# Editing a nanobody against an Umbelopsis A/B barrel protein

The target is a stress-response A/B barrel domain-containing protein from Umbelopsis.

Target sequence: MTVVHVVLVKFKAEVGEAMKQELCNKVVSLKDVIPGIIKASAGKNFSDRSKGFEWGWVFEHTSKKDLDDYAVHPAHQEFVKLLGNYRTDILAFDYEI

Starting nanobody, numbered sequentially along the chain: QVQLQESGGGLVQAGGSLRLSCAASGGTFPPYAMAWFRQAPGKAREFAAGINLRDGSTDYEDSVKGRFTISRDNAKNTMYLQMNSLKPEDTAVYYCAASDAEGISDLRPPYEFLYWGKGTQVTVSS

In silico complex, binder last:
């Protein structure tokens, strides 16, 4: 079953829009190096119902196994460490289709 | 940013014992759960043992039950893995993992863990 992995983030107040866009470009680029990603997109929130989450991304993985492989992949871990310098909060929501 | 520091890996004879340590620093303290995963050459990274730091409950992969014991230092953000009666098939890189998921209940899936250490090699020789 295909897995949908949804991530929302809040950023530190001093982080500019250019950096937020760069981080989103980097996470989407993981599709090019980590196997088992069907689709990846990222974007800025435009609605008021977001509870302060500003940006997010959505990945589709071919299976739960591929989500596991993504979680442990060195490129993903490098991104998580980088993101950690800029974000204040992160929320993940995962489901099967 | 949460950082995980593993220690205690090395070479040990079959039947021997080894204790791994993992200290968590940075970020939210303590993490809500910690676990050890292991990866043998050519194999997927697999759950070995985990502990829910809120309630102290533990879980073990079947092949290590009775031989491995996960524990924590109540005064520190440090998790230990006592590995007894080691076998050559226990040879792997052992990774410490931590979760910031407040409601975590299943400690086995790697996707529940956002933070990972660099790993420590355990080699069990005959």
């Amino acid at each position: 079953m295909t897995v949908v992995h949804v991530v929302l983030v809040k950023f530190k107040a001093e982080v500019g829009e250019a950096m937020k866009q760069e981080l989103c470009n980097k996470v989407v680029s993981l599709k090019d190096v980590i196997p088992g990603i069907i689709k990846a997109s990222a974007g800025k929130n435009f609605s008021d119902r977001s509870k302060g989450f500003e940006w997010g991304w959505v990945f589709e993985h071919t299976s739960k196994k591929d989500l596991d492989d993504y979680a442990v992949h060195p490129a993903h871990q490098e991104f998580v460490k980088l993101l950690g310098n800029y974000r204040t909060d992160i929320l993940a929501f995962d489901y099967e289709i | 940013q949460v950082q995980l520091q593993e220690s205690g890996g090395g070479l040990v004879q079959a039947g021997g014992s080894l204790r791994l340590s993992c200290a968590a620093s940075g970020g939210t303290f303590p993490p809500y759960a910690m676990a050890w995963f292991r990866q043998a050459p050519g194999k997927a990274r697999e759950f070995a043992a985990g502990i829910n730091l809120r309630d102290g409950s533990t879980d073990y992969e079947d092949s290590v039950k009775g031989r491995f014991t996960i524990s924590r230092d109540n005064a520190k953000n440090t998790m230990y893995l006592q590995m007894n009666s080691l076998k050559p098939e226990d040879t792997a890189v052992y990774y410490c993992a931590a979760s910031d998921a407040e409601g975590i209940s299943d400690l086995r899936p790697p996707y529940e863990f956002l933070y990972w250490g660099k790993g420590t090699q355990v080699t069990v020789s005959s």

All structures and binding effects described here are computed, and none has been tested by experiment.

## P30K + E112A

Problem: How does the starting nanobody respond to P30K in CDR1 together with E112A in CDR3?

Solution: Predicted binding is reduced. Neither position holds a steady contact with the target before or after editing, so the contacts do not explain the decline. The starting design remains the incumbent, the best design so far.

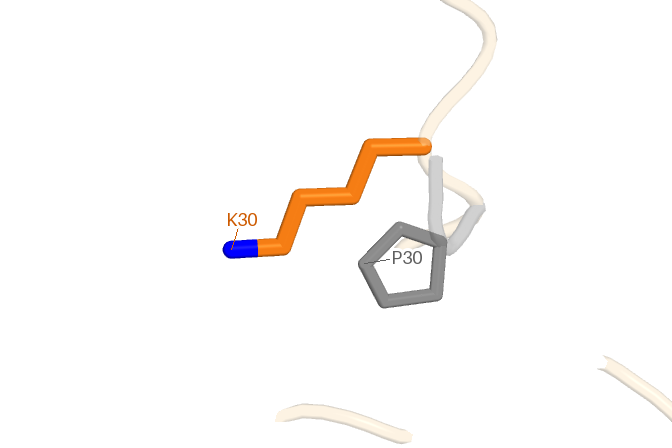
P30K with the old binder laid onto the new pose, the old side chain gray and the new one orange; target residues, blue in the close-ups, are too distant to appear here. In every panel, a dashed line is a polar contact in that particular model; only those that persist from model to model count as bonds in the text.

## P110H + Y111N

Problem: What happens when neighboring CDR3 residues receive P110H + Y111N?

Solution: The modelled interface deteriorates sharply, and the variant cannot be placed reliably on the target. In the incumbent, P110 rests against target D68, while Y111 lies against target L67 and hydrogen-bonds to D68 through its backbone. Losing both proline's rigidity and tyrosine's broad surface may loosen the loop's hold on this helix.

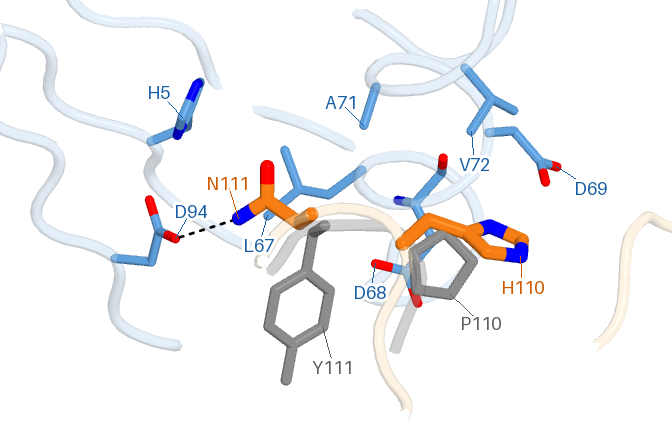
Y111N + P110H near target L67, D68, A71 and V72.

## D100E + Y115H

Problem: D100E lengthens an acidic side chain in CDR3, and Y115H shrinks a ring in the same loop. What follows?

Solution: This variant is expected to be a much weaker binder, with no dependable pose. The incumbent's D100 only grazes target R87 and I90, but Y115 leans on target V80 and hydrogen-bonds to R87. Histidine may be too short to do both jobs, although the edits cannot be judged separately.

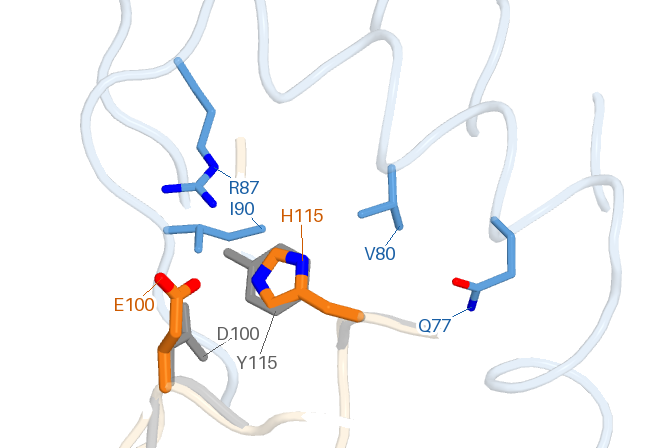
D100E + Y115H laid onto the incumbent's pose, with target Q77, V80, R87 and I90.

## P109K + Y111E

Problem: How do opposite charges fare when P109K + Y111E places them in CDR3?

Solution: The pair is predicted to be severely damaging, leaving the binding position uncertain. Binder P109 only brushes target D68, whereas Y111 engages both L67 and D68. Glutamate would bring negative charge close to that aspartate, and the added lysine evidently offers no rescue.

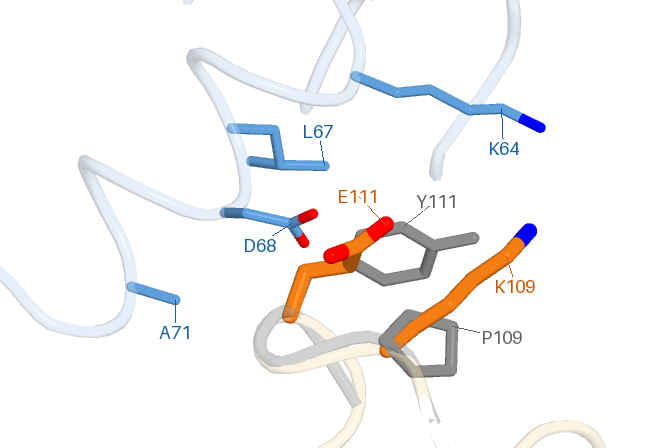
Y111E + P109K laid onto the incumbent's pose, with target K64, L67, D68 and A71.

## Y111Q + L114S

Problem: What is the effect of the polar CDR3 replacements Y111Q + L114S?

Solution: Predicted binding is greatly reduced, and no trustworthy complex emerges. Binder Y111 and L114 cover target L67 and V80, respectively. Glutamine and serine offer less nonpolar surface, which plausibly leaves these hydrophobic helix residues poorly covered.

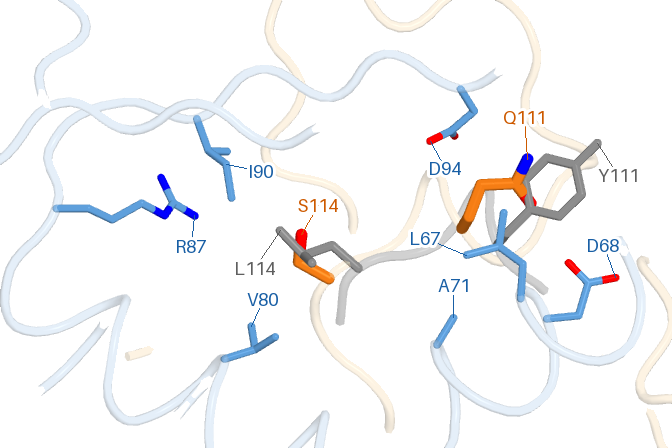
Y111Q + L114S near target L67, D68, V80 and R87.

## P110G + Y115F

Problem: P110G removes a proline ring from CDR3, and Y115F removes a hydroxyl. How does the variant compare?

Solution: The modelled interface deteriorates badly, with no arrangement that can be trusted. Glycine lacks the ring that meets target D68 and makes the loop more flexible. Phenylalanine could still cover target V80, but its side chain cannot hydrogen-bond to R87. Either loss could be responsible.

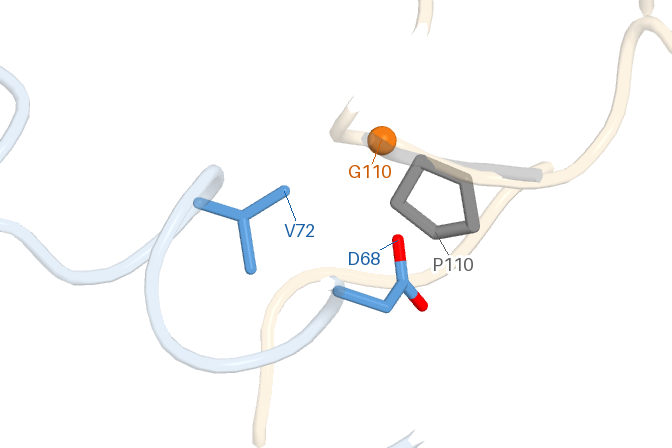
P110G beside target D68 and V72.

## P110Y + L114S

Problem: What does P110Y + L114S do by enlarging one CDR3 side chain and shrinking another?

Solution: A much weaker binder is expected, and its placement is unresolved. Tyrosine may crowd the spot where the compact P110 meets target D68, while serine gives up the leucine surface that faces target V80.

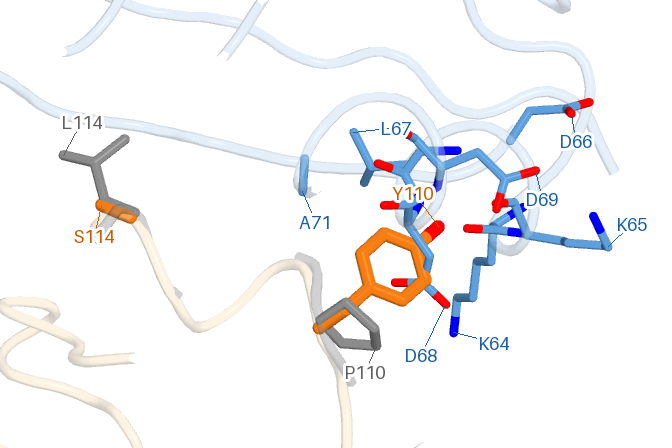
P110Y + L114S laid onto the incumbent's pose, with target residues including L67, D68 and A71.

## L114G + Y115H

Problem: How does the end of CDR3 respond to L114G + Y115H?

Solution: Predicted binding falls steeply, and the model settles on no credible pose. Both original side chains touch target V80, and Y115 also bonds to R87. Removing one and shortening the other probably undermines this patch, though their shares of the loss are unknown.

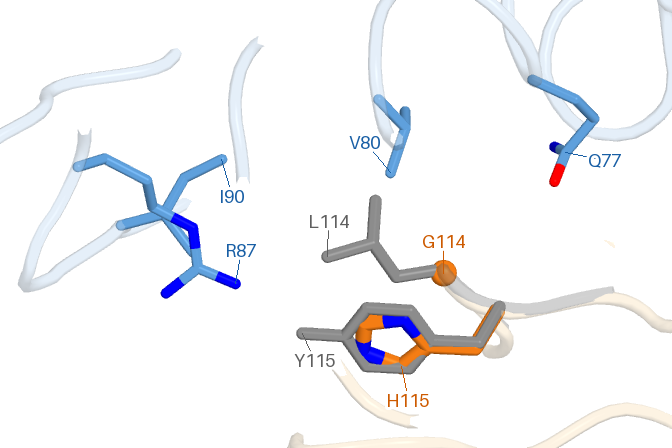
L114G + Y115H laid onto the incumbent's pose, with target Q77, V80, R87 and I90.

## Y111E

Problem: What does the CDR3 edit Y111E do on its own?

Solution: It is predicted to be highly damaging, enough by itself to leave the docking unreliable. Glutamate replaces the ring that lies against target L67 with a carboxylate near target D68. Charge repulsion and lost nonpolar contact are both reasonable explanations.

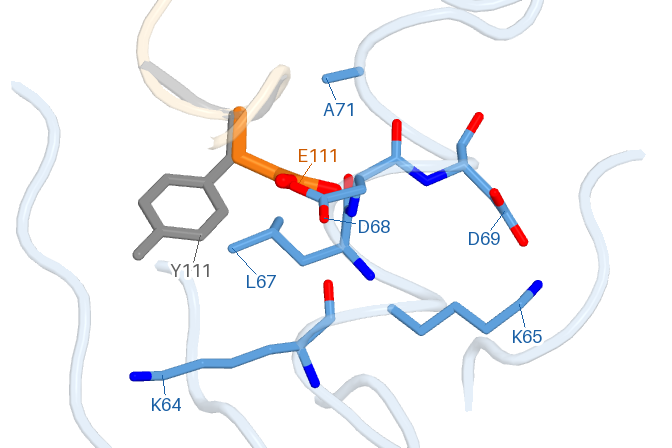
Y111E laid onto the incumbent's pose, with target K64, L67, D68 and A71 among the residues drawn.

## P110D

Problem: How does an aspartate fare one position earlier in CDR3, as P110D?

Solution: The modelled interface deteriorates drastically, and no convincing pose remains. Binder P110 sits directly against target D68, so the edit would bring like charges together while freeing the backbone. This part of the target helix appears unsuited to acidic partners.

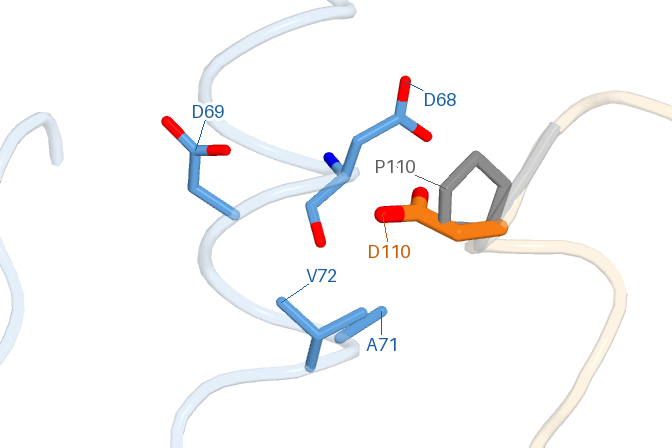
P110D laid onto the incumbent's pose, with target D68, D69, A71 and V72.

## P110R + L114I

Problem: What results from P110R + L114I, a basic residue and a leucine isomer in CDR3?

Solution: This variant is expected to bind far more weakly, and its position on the target is in doubt. Arginine might seem a match for target D68, but proline's shape may matter more than charge at binder position 110. Isoleucine also branches differently beside target V80 and could contribute. The starting design is still the incumbent.

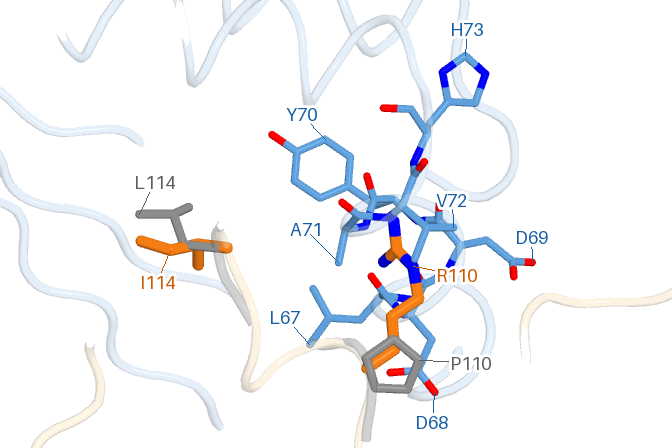
P110R + L114I laid onto the incumbent's pose, with target residues including D68, D69, A71 and V72.

## A101M

Problem: What happens when A101M lengthens a small nonpolar side chain in CDR3?

Solution: Predicted binding is improved. Alanine makes no steady contact, whereas methionine reaches I90 and A92 on a target strand. Its long, flexible side chain seems well suited to this hydrophobic surface. Binder L114 loses its close contact with target V80, yet the balance is favorable. A101M is carried forward in the new incumbent.

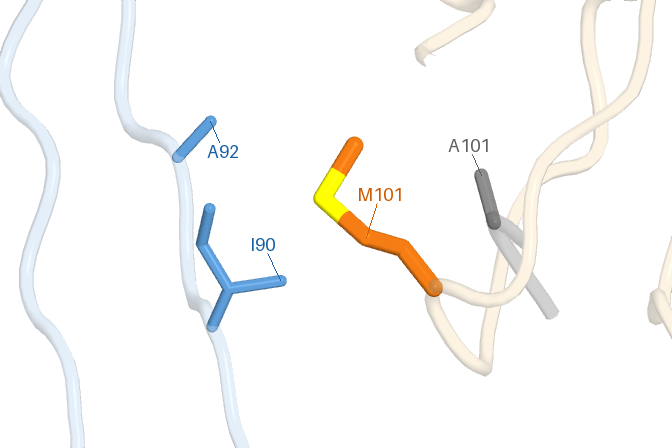
A101M beside target I90 and A92.

## Y111R + E112S

Problem: How does the incumbent, now carrying M101, respond to Y111R + E112S in CDR3?

Solution: The pair is predicted to be advantageous. Binder R111 keeps the contact with target L67 and the backbone hydrogen bond to D68, and adds a salt bridge with D68. Arginine suits this spot chemically, with a hydrocarbon stem for the leucine and a positive tip for the aspartate. Elsewhere, binder M101 gains contact with target L91.

Position 112 has no steady contact as either residue, but removing its negative charge could also help, so the gain belongs to the pair. Both edits join the incumbent.

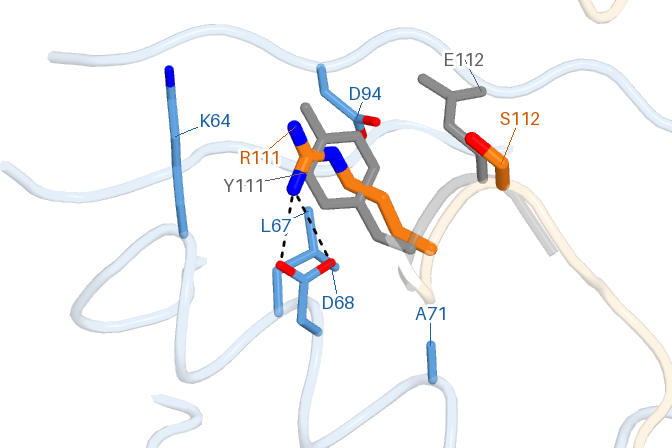
Y111R + E112S near target K64, L67, D68, A71 and D94.

## R111I

Problem: What does R111I do by making this CDR3 position purely hydrophobic?

Solution: The variant is expected to be a weaker binder. Isoleucine nestles against target H5, L67 and A71, and binder L114 regains target V80. However, the salt bridge and the backbone hydrogen bond to target D68 both disappear. The added nonpolar contact apparently cannot repay those losses, and the incumbent keeps R111.

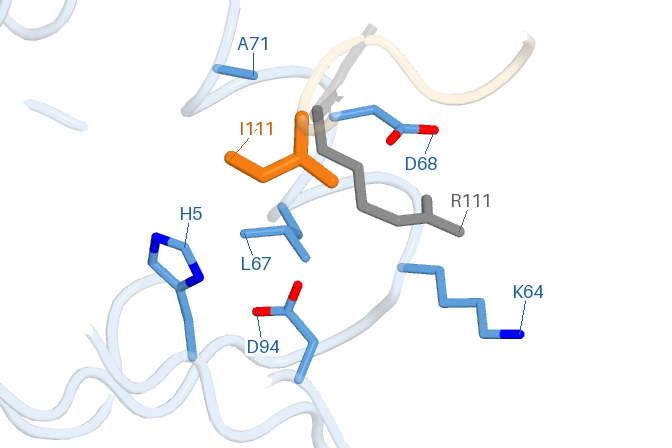
R111I with target H5, L67, D68 and A71 among the residues drawn.

## D100L

Problem: How does D100L, exchanging a CDR3 acid for leucine, affect the design?

Solution: Predicted binding is strongly reduced. Although D100 is marginal in the starting design, in the incumbent it forms a salt bridge with R87 on a target loop. Leucine is uncharged and only skims that arginine. Since this is the sole edit, the charge pair is the likely explanation, and D100 stays.

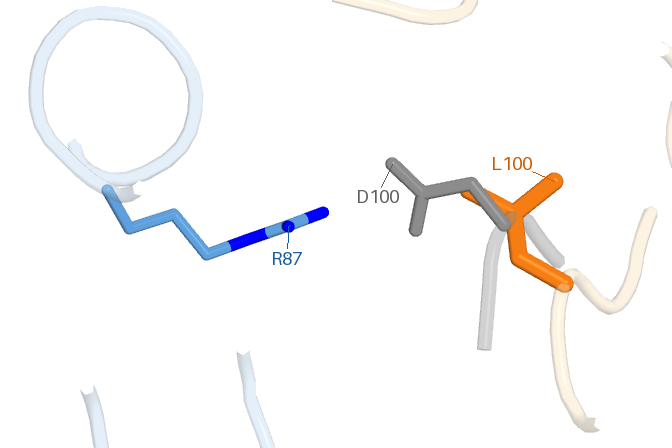
D100L beside target R87.

## D100E + P110N

Problem: What follows from combining D100E with P110N in CDR3?

Solution: The modelled interface deteriorates. Binder E100 preserves the salt bridge with target R87, while N110 keeps proline's contacts with target D68 and V72 and adds a hydrogen bond to the D68 backbone. Binder Q1 now touches target K81 and bonds to its backbone, and L114 returns to target V80, but M101 loses target L91.

These contacts do not clearly account for the decline. The altered seating of M101 or a more flexible loop may outweigh the additions. Neither edit is kept.

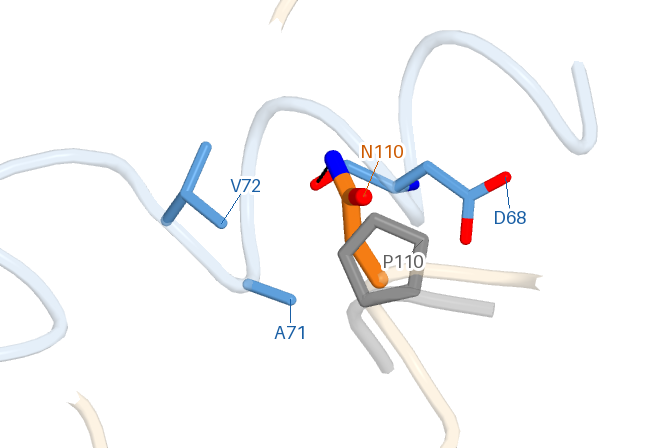
P110N beside target D68, A71 and V72.

## R111W + L114W

Problem: How do the large aromatic side chains of R111W + L114W fare in CDR3?

Solution: They are predicted to be very damaging. Binder W114 lies against target H76, V80 and I90, where leucine only grazes V80, R87 and I90. W111 touches target L67 and D68 but forms neither the salt bridge nor the backbone hydrogen bond. That loss echoes R111I, and the bulk of either ring may add strain. The incumbent stands.

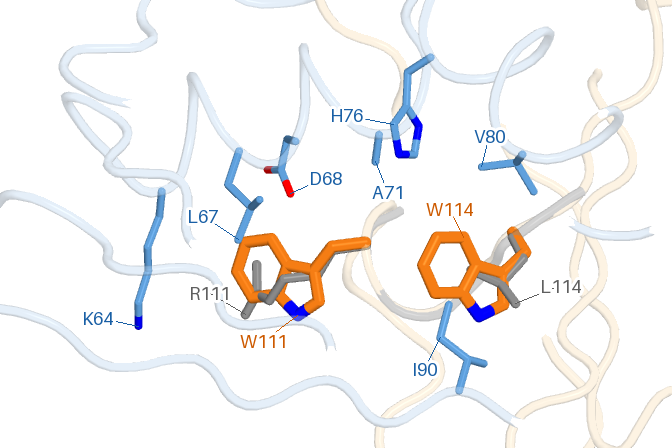
R111W + L114W near target L67, D68, H76, V80 and I90.

## The resulting design

The best design overall carries A101M + Y111R + E112S. It is expected to be a much stronger binder than the starting nanobody, and its interface is modelled with confidence.

Final sequence: QVQLQESGGGLVQAGGSLRLSCAASGGTFPPYAMAWFRQAPGKAREFAAGINLRDGSTDYEDSVKGRFTISRDNAKNTMYLQMNSLKPEDTAVYYCAASDMEGISDLRPPRSFLYWGKGTQVTVSS

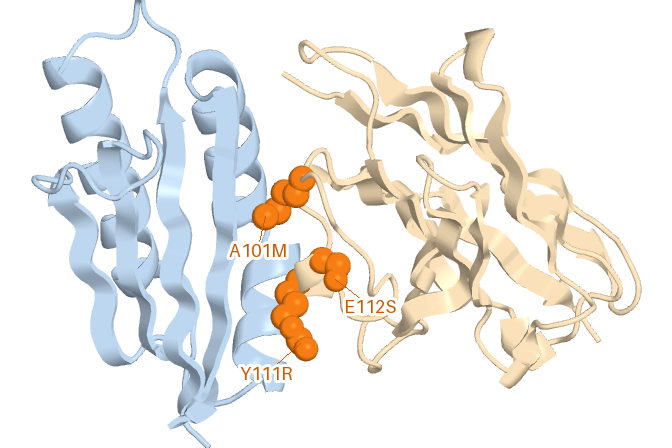
The final complex, with the target pale blue, the binder pale orange and the side chains that differ from the start shown as orange spheres.

## What this target wants from a binder

The predictions favor a CDR3 that combines nonpolar contact with matched charges. At the target's L67 and D68, they favor arginine at binder position 111, supplying a hydrophobic stem, a backbone hydrogen bond and a salt bridge. Beside it, the compact P110 fits against target D68 and V72, and every variant replacing it fares worse, though mostly alongside another edit.

On the target strand, the models favor a long hydrophobic side chain, M101, against I90 and L91. Target R87 is served by an acid, binder D100, and by a hydrogen bond from Y115, whose ring also covers target V80. The nanobody framework completes the interface, with R45 against target V72 and W116 against V72 and Q77, although neither is varied here. Binder L114 and Y115 are only ever edited in pairs, so their individual requirements are less certain.

The predictions disfavor acids at binder positions 110 and 111, a nonpolar residue in place of D100, and trading the polar bonds to target D68 for hydrophobic bulk. Extra contacts alone do not ensure better predicted binding.